# Tuning a minibinder against a CesT family chaperone

A histidine, set between an arginine and a leucine, marks a loop on our target, a CesT family type III secretion system chaperone from Enterobacterales. A 67-residue minibinder is modelled against this loop and the strand that follows it. All structures and outcomes here are computed predictions, and none comes from an experiment.

Target sequence: MTNEELLLLFGEYVGIRHLRFDISRSCQLQIGSDFLVMINEISEERLLLNAVVGKITPQGAEQSALTILSMNMLFAHVEGPYVTFDPHQNILMLSRPLETIGLDAMAMEESIRYLLQNVEHIRGALEEKEVALKIDIS

Starting binder: NDYNNKPTPITMDQPEKVLDSLDAQGIELTLHKVTIRPDGYIDVTLRYEKDGIEKQRIYRIKREPRQ

Modelled complex:
């Protein structure tokens, strides 16, 4: 099964017909106003799931840097996602590779759910530290 | 960017004919975005380039889960 076939079946499983990659081998899935996931093809056997955590000021990024690095250390122990920061867009992202060999639509949905649960956990942790984070997805 | 100056109309129709037409012309999407709305509808944004001009279409359709 190709990554295109998997994406189409995943879409049908969650009620979205005609899911396909664009010319950059990317597909964007927005869930309400709170979550944005980019599904990128890395290879014929791998996808990269990228979720927006939020927009953060450079000062907020500096304030939270060690907290974020500590989260990445814990994620590495469980083969979890990893947090990245785009300094040009001031966006925190949460990324996780997904092996697609033998993967079905249900397992893909579970992987996205896991990613978004961790987005929520990171947002909560930053809120507790009073780090300003803009979540408005557009 | 041309579409930012004019709101893209939302069509309460299915995107199948447009997707078939783009496939027949060999035109690939530059963006495929799907927005799952809390009201049970989805918005399907199709962006593509034709003759050097970026075009965008947005469809609002009812979500139809399988199973």
């Amino acid at each position: 099964m190709t990554n295109e076939e998997l994406l189409l079946l995943f879409g049908e499983y969650v009620g979205i017909r005609h899911l396909r990659f664009d010319i950059s081998r990317s597909c964007q899935l927005q869930i309400g106003s709170d979550f944005l996931v980019m599904i990128n093809e890395i290879s014929e056997e791998r996808l990269l799931l990228n979720a927006v955590v939020g927009k953060i000021t450079p000062q907020g990024a500096e304030q939270s840097a060690l907290t974020i690095l500590s989260m990445n250390m814990l994620f590495a122990h469980v083969e979890g996602p990893y947090v990245t920061f785009d300094p040009h867009q001031n966006i925190l992202m949460l990324s996780r590779p997904l092996e697609t060999i033998g993967l079905d639509a249900m397992a893909m949905e579970e992987s996205i759910r896991y990613l978004l649960q961790n987005v929520e956990h990171i947002r909560g942790a930053l809120e507790e530290k009073e780090v300003a984070l803009k979540i408005d997805i557009s | 960017n041309d579409y930012n100056n004019k709101p893209t109309p939302i069509t309460m129709d299915q995107p199948e004919k447009v997707l078939d037409s783009l496939d027949a012309q060999g035109i690939e999407l530059t963006l495929h975005k799907v927005t799952i709305r809390p009201d049970g509808y989805i918005d399907v944004t199709l962006r593509y380039e034709k003759d050097g001009i970026e075009k965008q279409r947005i469809y609002r359709i009812k979500r139809e889960p399988r199973q």

The binder's second strand pairs with the target's backbone from Gln28 to Gly32, while its first helix lies along target Arg17, His18 and Arg20. Each mutant is made from, and compared with, the baseline: the highest-ranking design so far. Substitutions are always in the binder.

## 1. Pro38→Ala and Arg63→Gln

What happens when two loop residues change together?

Prediction: The mutant ranks higher and becomes the baseline. Pro38 only grazes target Gly32, and alanine makes no lasting contact. Gln63, like the arginine, hydrogen-bonds to the backbone of target Val14 and rests against Gly15, so this contact needs no positive charge. The contacts do not explain the gain, and neither substitution can be credited alone.

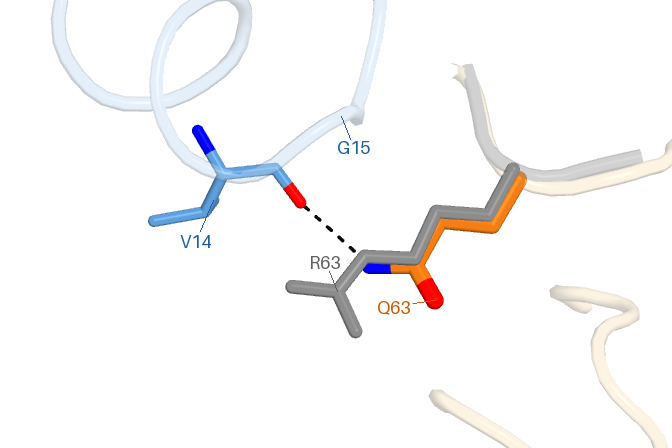
Arg63→Gln beside target Val14 and Gly15, with the old side chain gray, the new one orange and the target's residues blue. Each close-up shows one of several predicted models, with close polar atoms joined by dashes; the text follows the consensus of the predictions, so the two can differ.

## 2. Thr35→Leu

How does leucine fare in place of a threonine in the second strand?

Prediction: It is expected to be a far weaker binder, so the baseline stays. Thr35 lies against target Gln30, but the mutant cannot be placed reliably on the target. Threonine branches close to the backbone, which favors strand geometry, and losing that shape may unsettle the pairing.

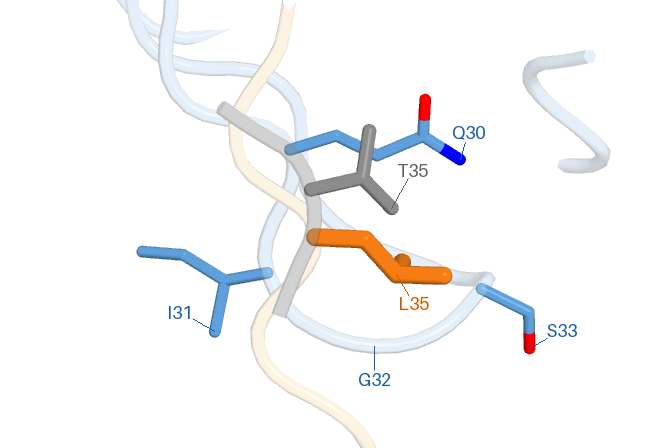
Thr35→Leu with target Gln30, Ile31, Gly32 and Ser33.

## 3. Mutant His32→Phe

What follows from exchanging one ring for another in the same strand?

Prediction: This mutant is predicted to bind better, and Phe32 is carried forward. Histidine touches target Leu19 and Arg20 and hydrogen-bonds to the Arg20 backbone. Phenylalanine gives up that bond, keeps both side-chain contacts and the backbone pairing with Gln28, and also reaches Cys27. A nonpolar ring probably suits the greasy surface of Leu19 and Cys27 better.

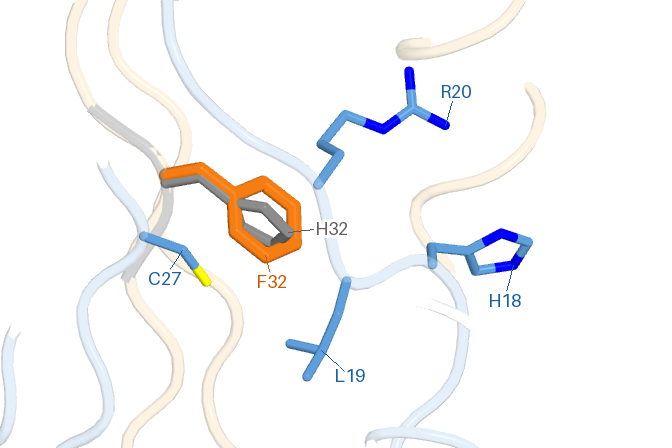
His32→Phe among target His18, Leu19, Arg20 and Cys27.

## 4. Glu49→Val

Does replacing an acid with valine in the third strand matter?

Prediction: The rank is essentially unchanged, and Glu49 stays. Neither side chain makes a lasting contact with the target, so the interface probably has little to gain or lose here.

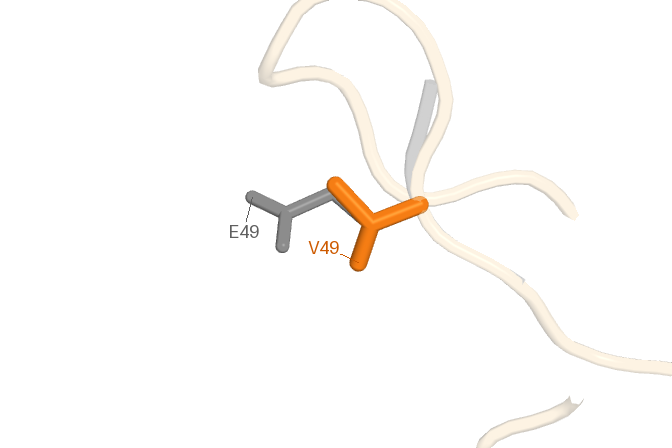
Glu49→Val, with no target residue near enough to draw.

## 5. Val34→Tyr and Thr35→Glu

What do a ring and an acid do side by side in the second strand?

Prediction: The mutant ranks far lower and is dropped. Val34 nestles among target Ile16, Leu19 and Leu29. Tyrosine keeps the strand pairing and adds a hydrogen bond to the Arg17 backbone, but loses Leu29. Glu35 still touches Gln30. Farther off, binder Glu64 and Gln67 lose contacts with target Gly15 and Tyr13. A bulky ring may shift the binder, though the loss of Thr35 could also be responsible.

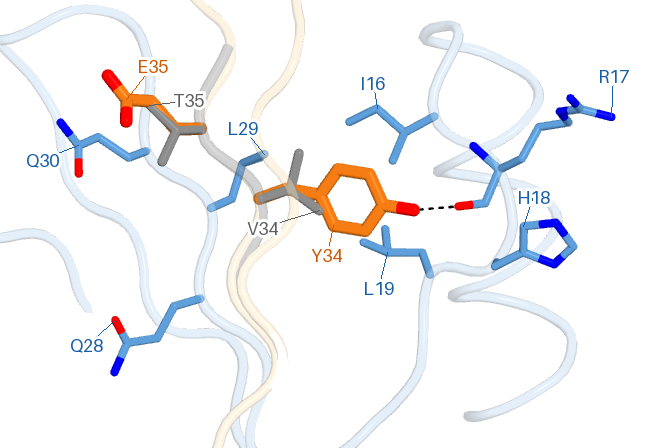
Val34→Tyr and Thr35→Glu near target Ile16, Arg17, Leu19, Leu29 and Gln30.

## 6. Thr30→Arg

What does a positive charge do at the start of the second strand?

Prediction: Binding is expected to be about the same, so Thr30 remains. Both residues only brush target Asp22 and Ile23. Arginine could in principle pair with the aspartate, but no salt bridge appears.

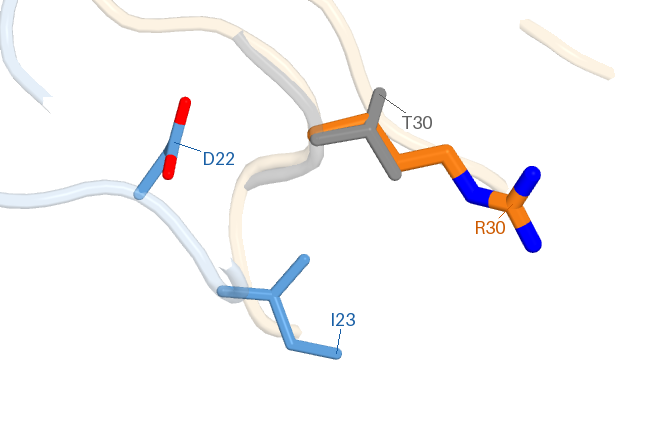
Thr30→Arg near target Asp22 and Ile23.

## 7. Glu16→Gln and Val34→Met

How does an amide in the first helix combine with methionine in the second strand?

Prediction: The pair is predicted to bind worse and is not kept. Gln16 stays against target His18 and adds a hydrogen bond to it. Met34 keeps the backbone pairing and Leu19, but trades target Ile16 and Leu29 for His18. Binder Leu19, Leu31 and Gln63 also lose contacts. The longer, unbranched methionine may fit the hydrophobic patch poorly, although the two effects cannot be separated.

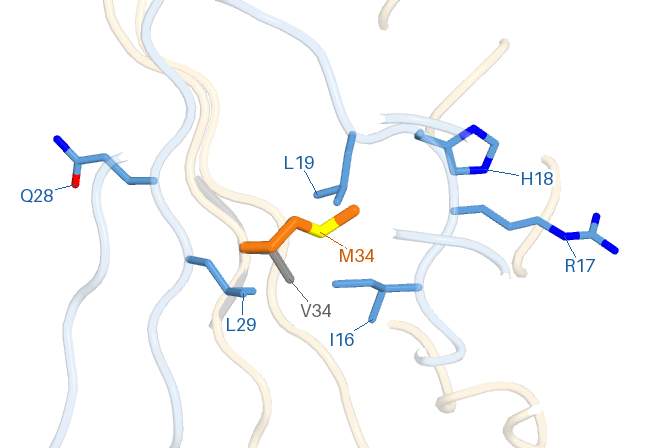
Val34→Met with target Ile16, His18, Leu19 and Leu29.

## 8. Leu29→His and Arg66→His

What comes of placing histidines in the loop before the second strand and in the tail?

Prediction: A far weaker binder is expected, and the baseline holds. His29 preserves leucine's contacts with target Arg20, Asp22 and the Ile23 backbone. His66 still touches target Val14 but lacks arginine's salt bridge to Glu109, and binder Gln67 loses its packing against Tyr13. The missing bridge may outweigh relief from the like charge of target Arg113, but His29 could contribute too.

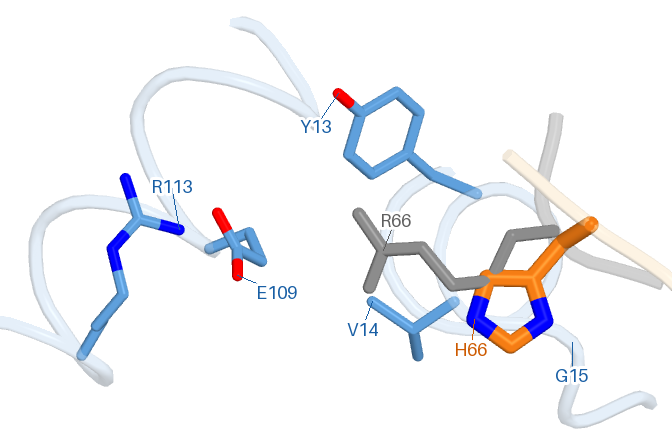
Arg66→His with target Tyr13, Val14, Glu109 and Arg113.

## 9. Pro15→Tyr

What is the effect of tyrosine in place of a proline in the first helix?

Prediction: The mutant ranks higher, and Tyr15 joins the baseline. Both residues lean on target His18. Nearby, binder Met12 gains contact with target Arg17, and Glu16 hydrogen-bonds to His18. In exchange, binder Leu31 and Val34 lose some packing, and Glu64 loses its salt bridge to Arg17. Proline constrains the backbone, so its removal may help the helix settle, though the contacts give no clear cause.

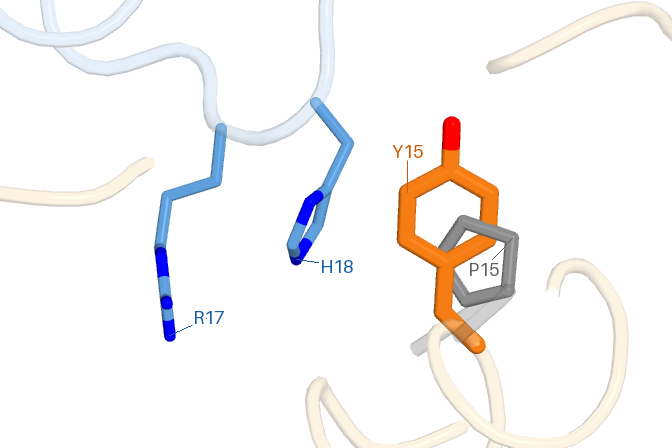
Pro15→Tyr beside target Arg17 and His18.

## 10. Glu28→Gln and Ile42→Tyr

What if a loop loses a charge while the third strand gains a ring?

Prediction: The ranking hardly moves, and neither substitution is kept. Gln28 touches target Ile23 as glutamate does, and Tyr42 takes over isoleucine's contact with Ile16. Binder Leu31 and Val34 regain target Gln28 and Leu29, with no evident benefit. Position 42 seems to have room for a larger side chain.

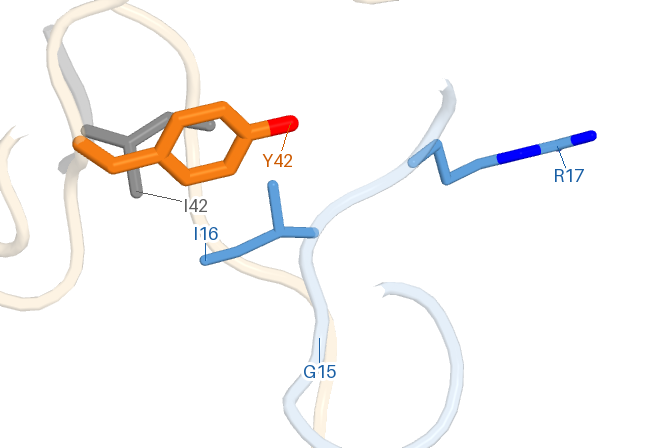
Ile42→Tyr near target Gly15, Ile16 and Arg17.

## 11. Leu29→Tyr

How does tyrosine do in the loop before the second strand?

Prediction: It is predicted to bind far worse, so Leu29 stays. Tyrosine still touches target Arg20 but loses Asp22 and the backbone hydrogen bond with Ile23. The helix suffers too: binder Tyr15 leaves target His18, while binder Leu19 and Asp23 let go of Arg20. New contacts from binder Thr30 and Glu64 do not compensate. A rigid, polar ring may fit less well than leucine, which would also agree with mutant 8.

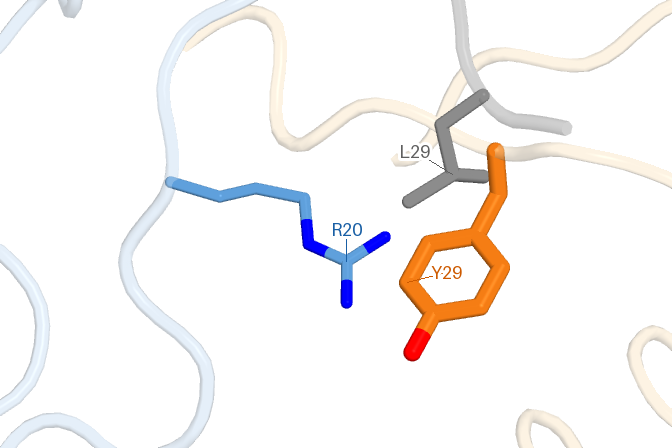
Leu29→Tyr beside target Arg20, with the old binder laid onto the new pose.

## 12. Met12→Gln and Glu28→Gln

What do glutamines do in the first helix and the following loop?

Prediction: This mutant ranks level with the baseline and is set aside. Gln12 rests against target Arg17 as methionine does, and binder Gln28 again preserves the Ile23 contact. These positions apparently need neither methionine's sulfur nor glutamate's charge.

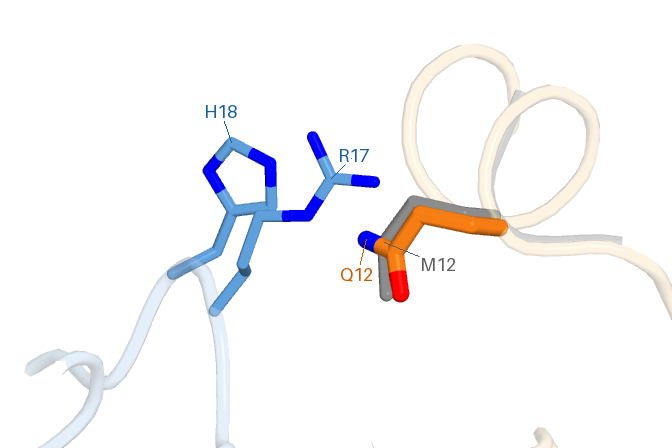
Met12→Gln near target Arg17 and His18.

## 13. Tyr15→Leu and Leu31→Val

What happens with smaller aliphatic residues in the first helix and second strand?

Prediction: Expected binding is much the same, and the baseline is retained. Leu15 still meets target His18, suggesting that a ring is optional. Val31, like leucine, only skims target Asp22 and Gln28. Binder Glu16 loses its polar bonds to Arg17 and His18, while binder Asp13 and Glu64 take up salt bridges with Arg17.

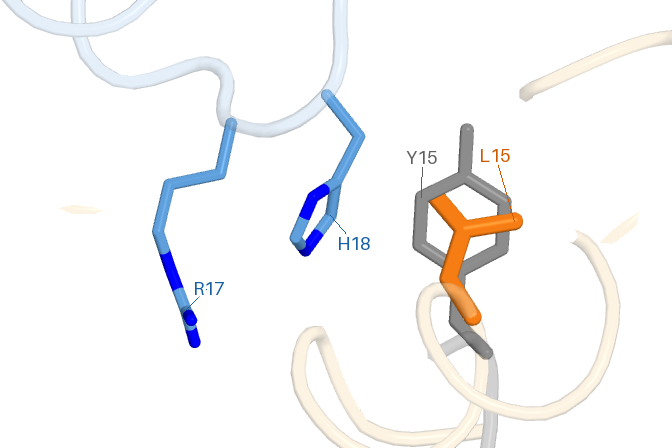
Tyr15→Leu beside target Arg17 and His18.

## 14. Tyr15→Ser and Val34→Trp

How does a smaller helix residue combine with a larger strand residue?

Prediction: The mutant ranks far lower and is discarded. Ser15 has no lasting hold on target His18. Trp34 keeps the strand pairing, Ile16 and Leu19, and adds target Phe10 and Leu29, while binder Gln63 loses Gly15. Extra contact need not mean a better fit: tryptophan may crowd the patch. Serine, which favors helices only weakly, may share the blame.

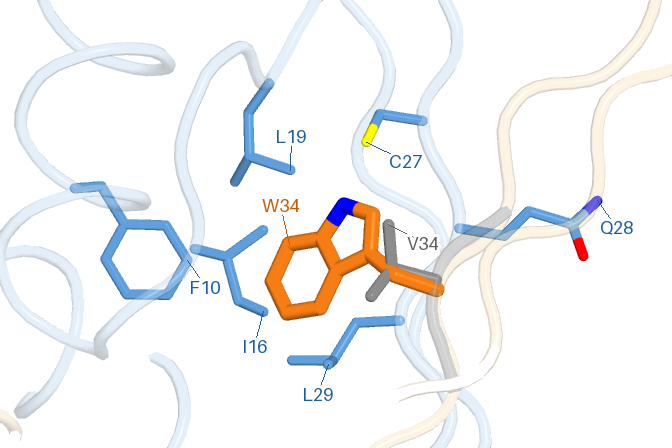
Val34→Trp among target Phe10, Ile16, Leu19 and Leu29.

## 15. Tyr15→Phe and Gln67→Asn

Does it matter if the helix loses a hydroxyl and the last residue is shortened?

Prediction: No real change in binding is predicted, and neither substitution is adopted. Phe15 keeps the contact with target His18. Asn67 keeps both the packing and the backbone hydrogen bond with target Tyr13. Binder Glu16 again gives up its polar bonds as Asp13 pairs with Arg17. The hydroxyl and the extra length both appear dispensable.

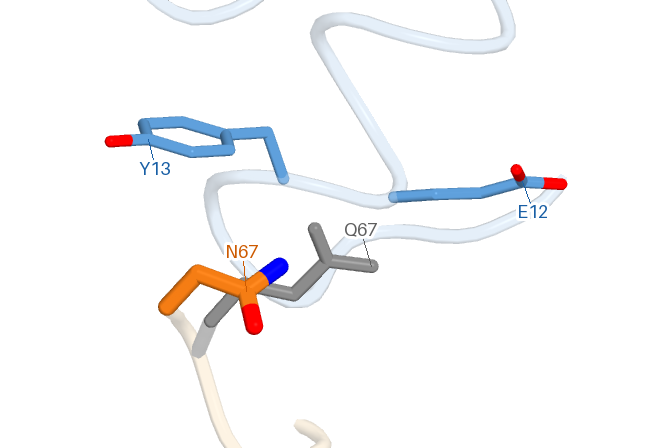
Gln67→Asn near target Glu12 and Tyr13.

## 16. Asp23→Glu

What does lengthening an acid in the first helix do?

Prediction: The two designs rank about equally, and Asp23 stays. Aspartate forms a salt bridge with target Arg20, whereas glutamate finds no stable partner on the target. The bridge probably contributes little, as is common where water competes for the charges.

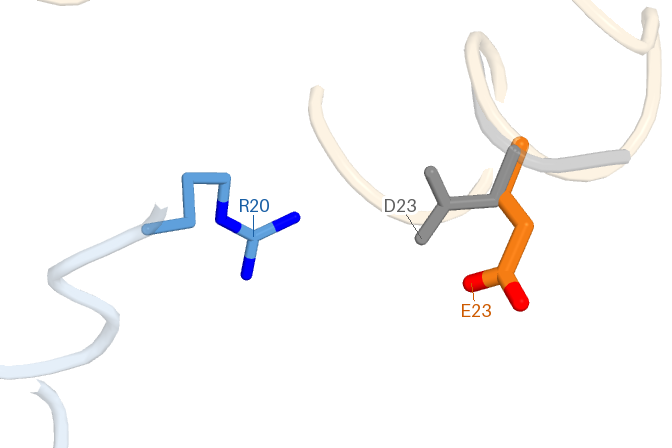
Asp23→Glu beside target Arg20.

## 17. Tyr15→Met

How does a flexible methionine compare with tyrosine in the first helix?

Prediction: It is expected to be a comparable binder, so Tyr15 remains. Met15 makes no persistent contact with target His18, and Arg17 again switches from binder Glu16 to Asp13 and Glu64. Since even the His18 contact can go, the gain in mutant 9 may owe more to removing proline than to adding tyrosine.

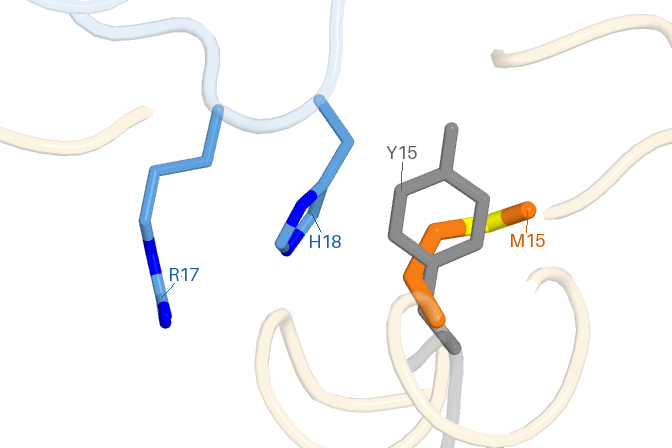
Tyr15→Met near target Arg17 and His18.

## The resulting design

The best design overall is mutant 9, which carries Pro15→Tyr, His32→Phe, Pro38→Ala and Arg63→Gln. It ranks far higher than the starting binder, and its interface is modelled with confidence.

Final binder: NDYNNKPTPITMDQYEKVLDSLDAQGIELTLFKVTIRADGYIDVTLRYEKDGIEKQRIYRIKQEPRQ

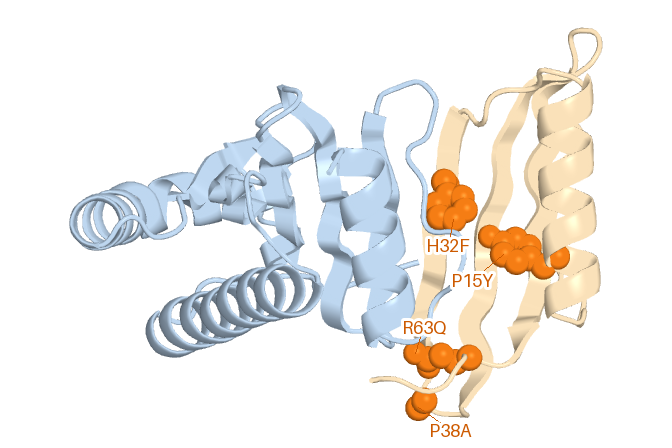
The final complex, with the target pale blue, the binder pale orange and the side chains that differ from the start as orange spheres.

## What this target wants

The predictions favor a binder strand paired with target Gln28, Gln30 and Gly32 through positions 32, 34 and 36. They prefer phenylalanine to histidine at 32, against target Leu19 and Cys27. At 34 they favor compact valine, against target Ile16 and Leu19: every mutant with a larger residue there ranks lower, though each has a second substitution. Binder Ile36, never varied, covers target Ile16, Leu29 and Ile31.

Beside this core, the predictions favor Thr35 against target Gln30 and Leu29 against target Arg20 and Asp22. The binder's tail follows target Tyr13 to Gly15, and keeping Arg66 paired with Glu109 looks prudent, although its role is not isolated.

The helix is more forgiving. Tyrosine, phenylalanine, leucine and methionine all serve at 15, and individual salt bridges to target Arg17 and Arg20 seem expendable. The substitutions to avoid, by these predictions, are proline at 15, leucine at 35, tyrosine at 29 and, probably, anything bulky at 34.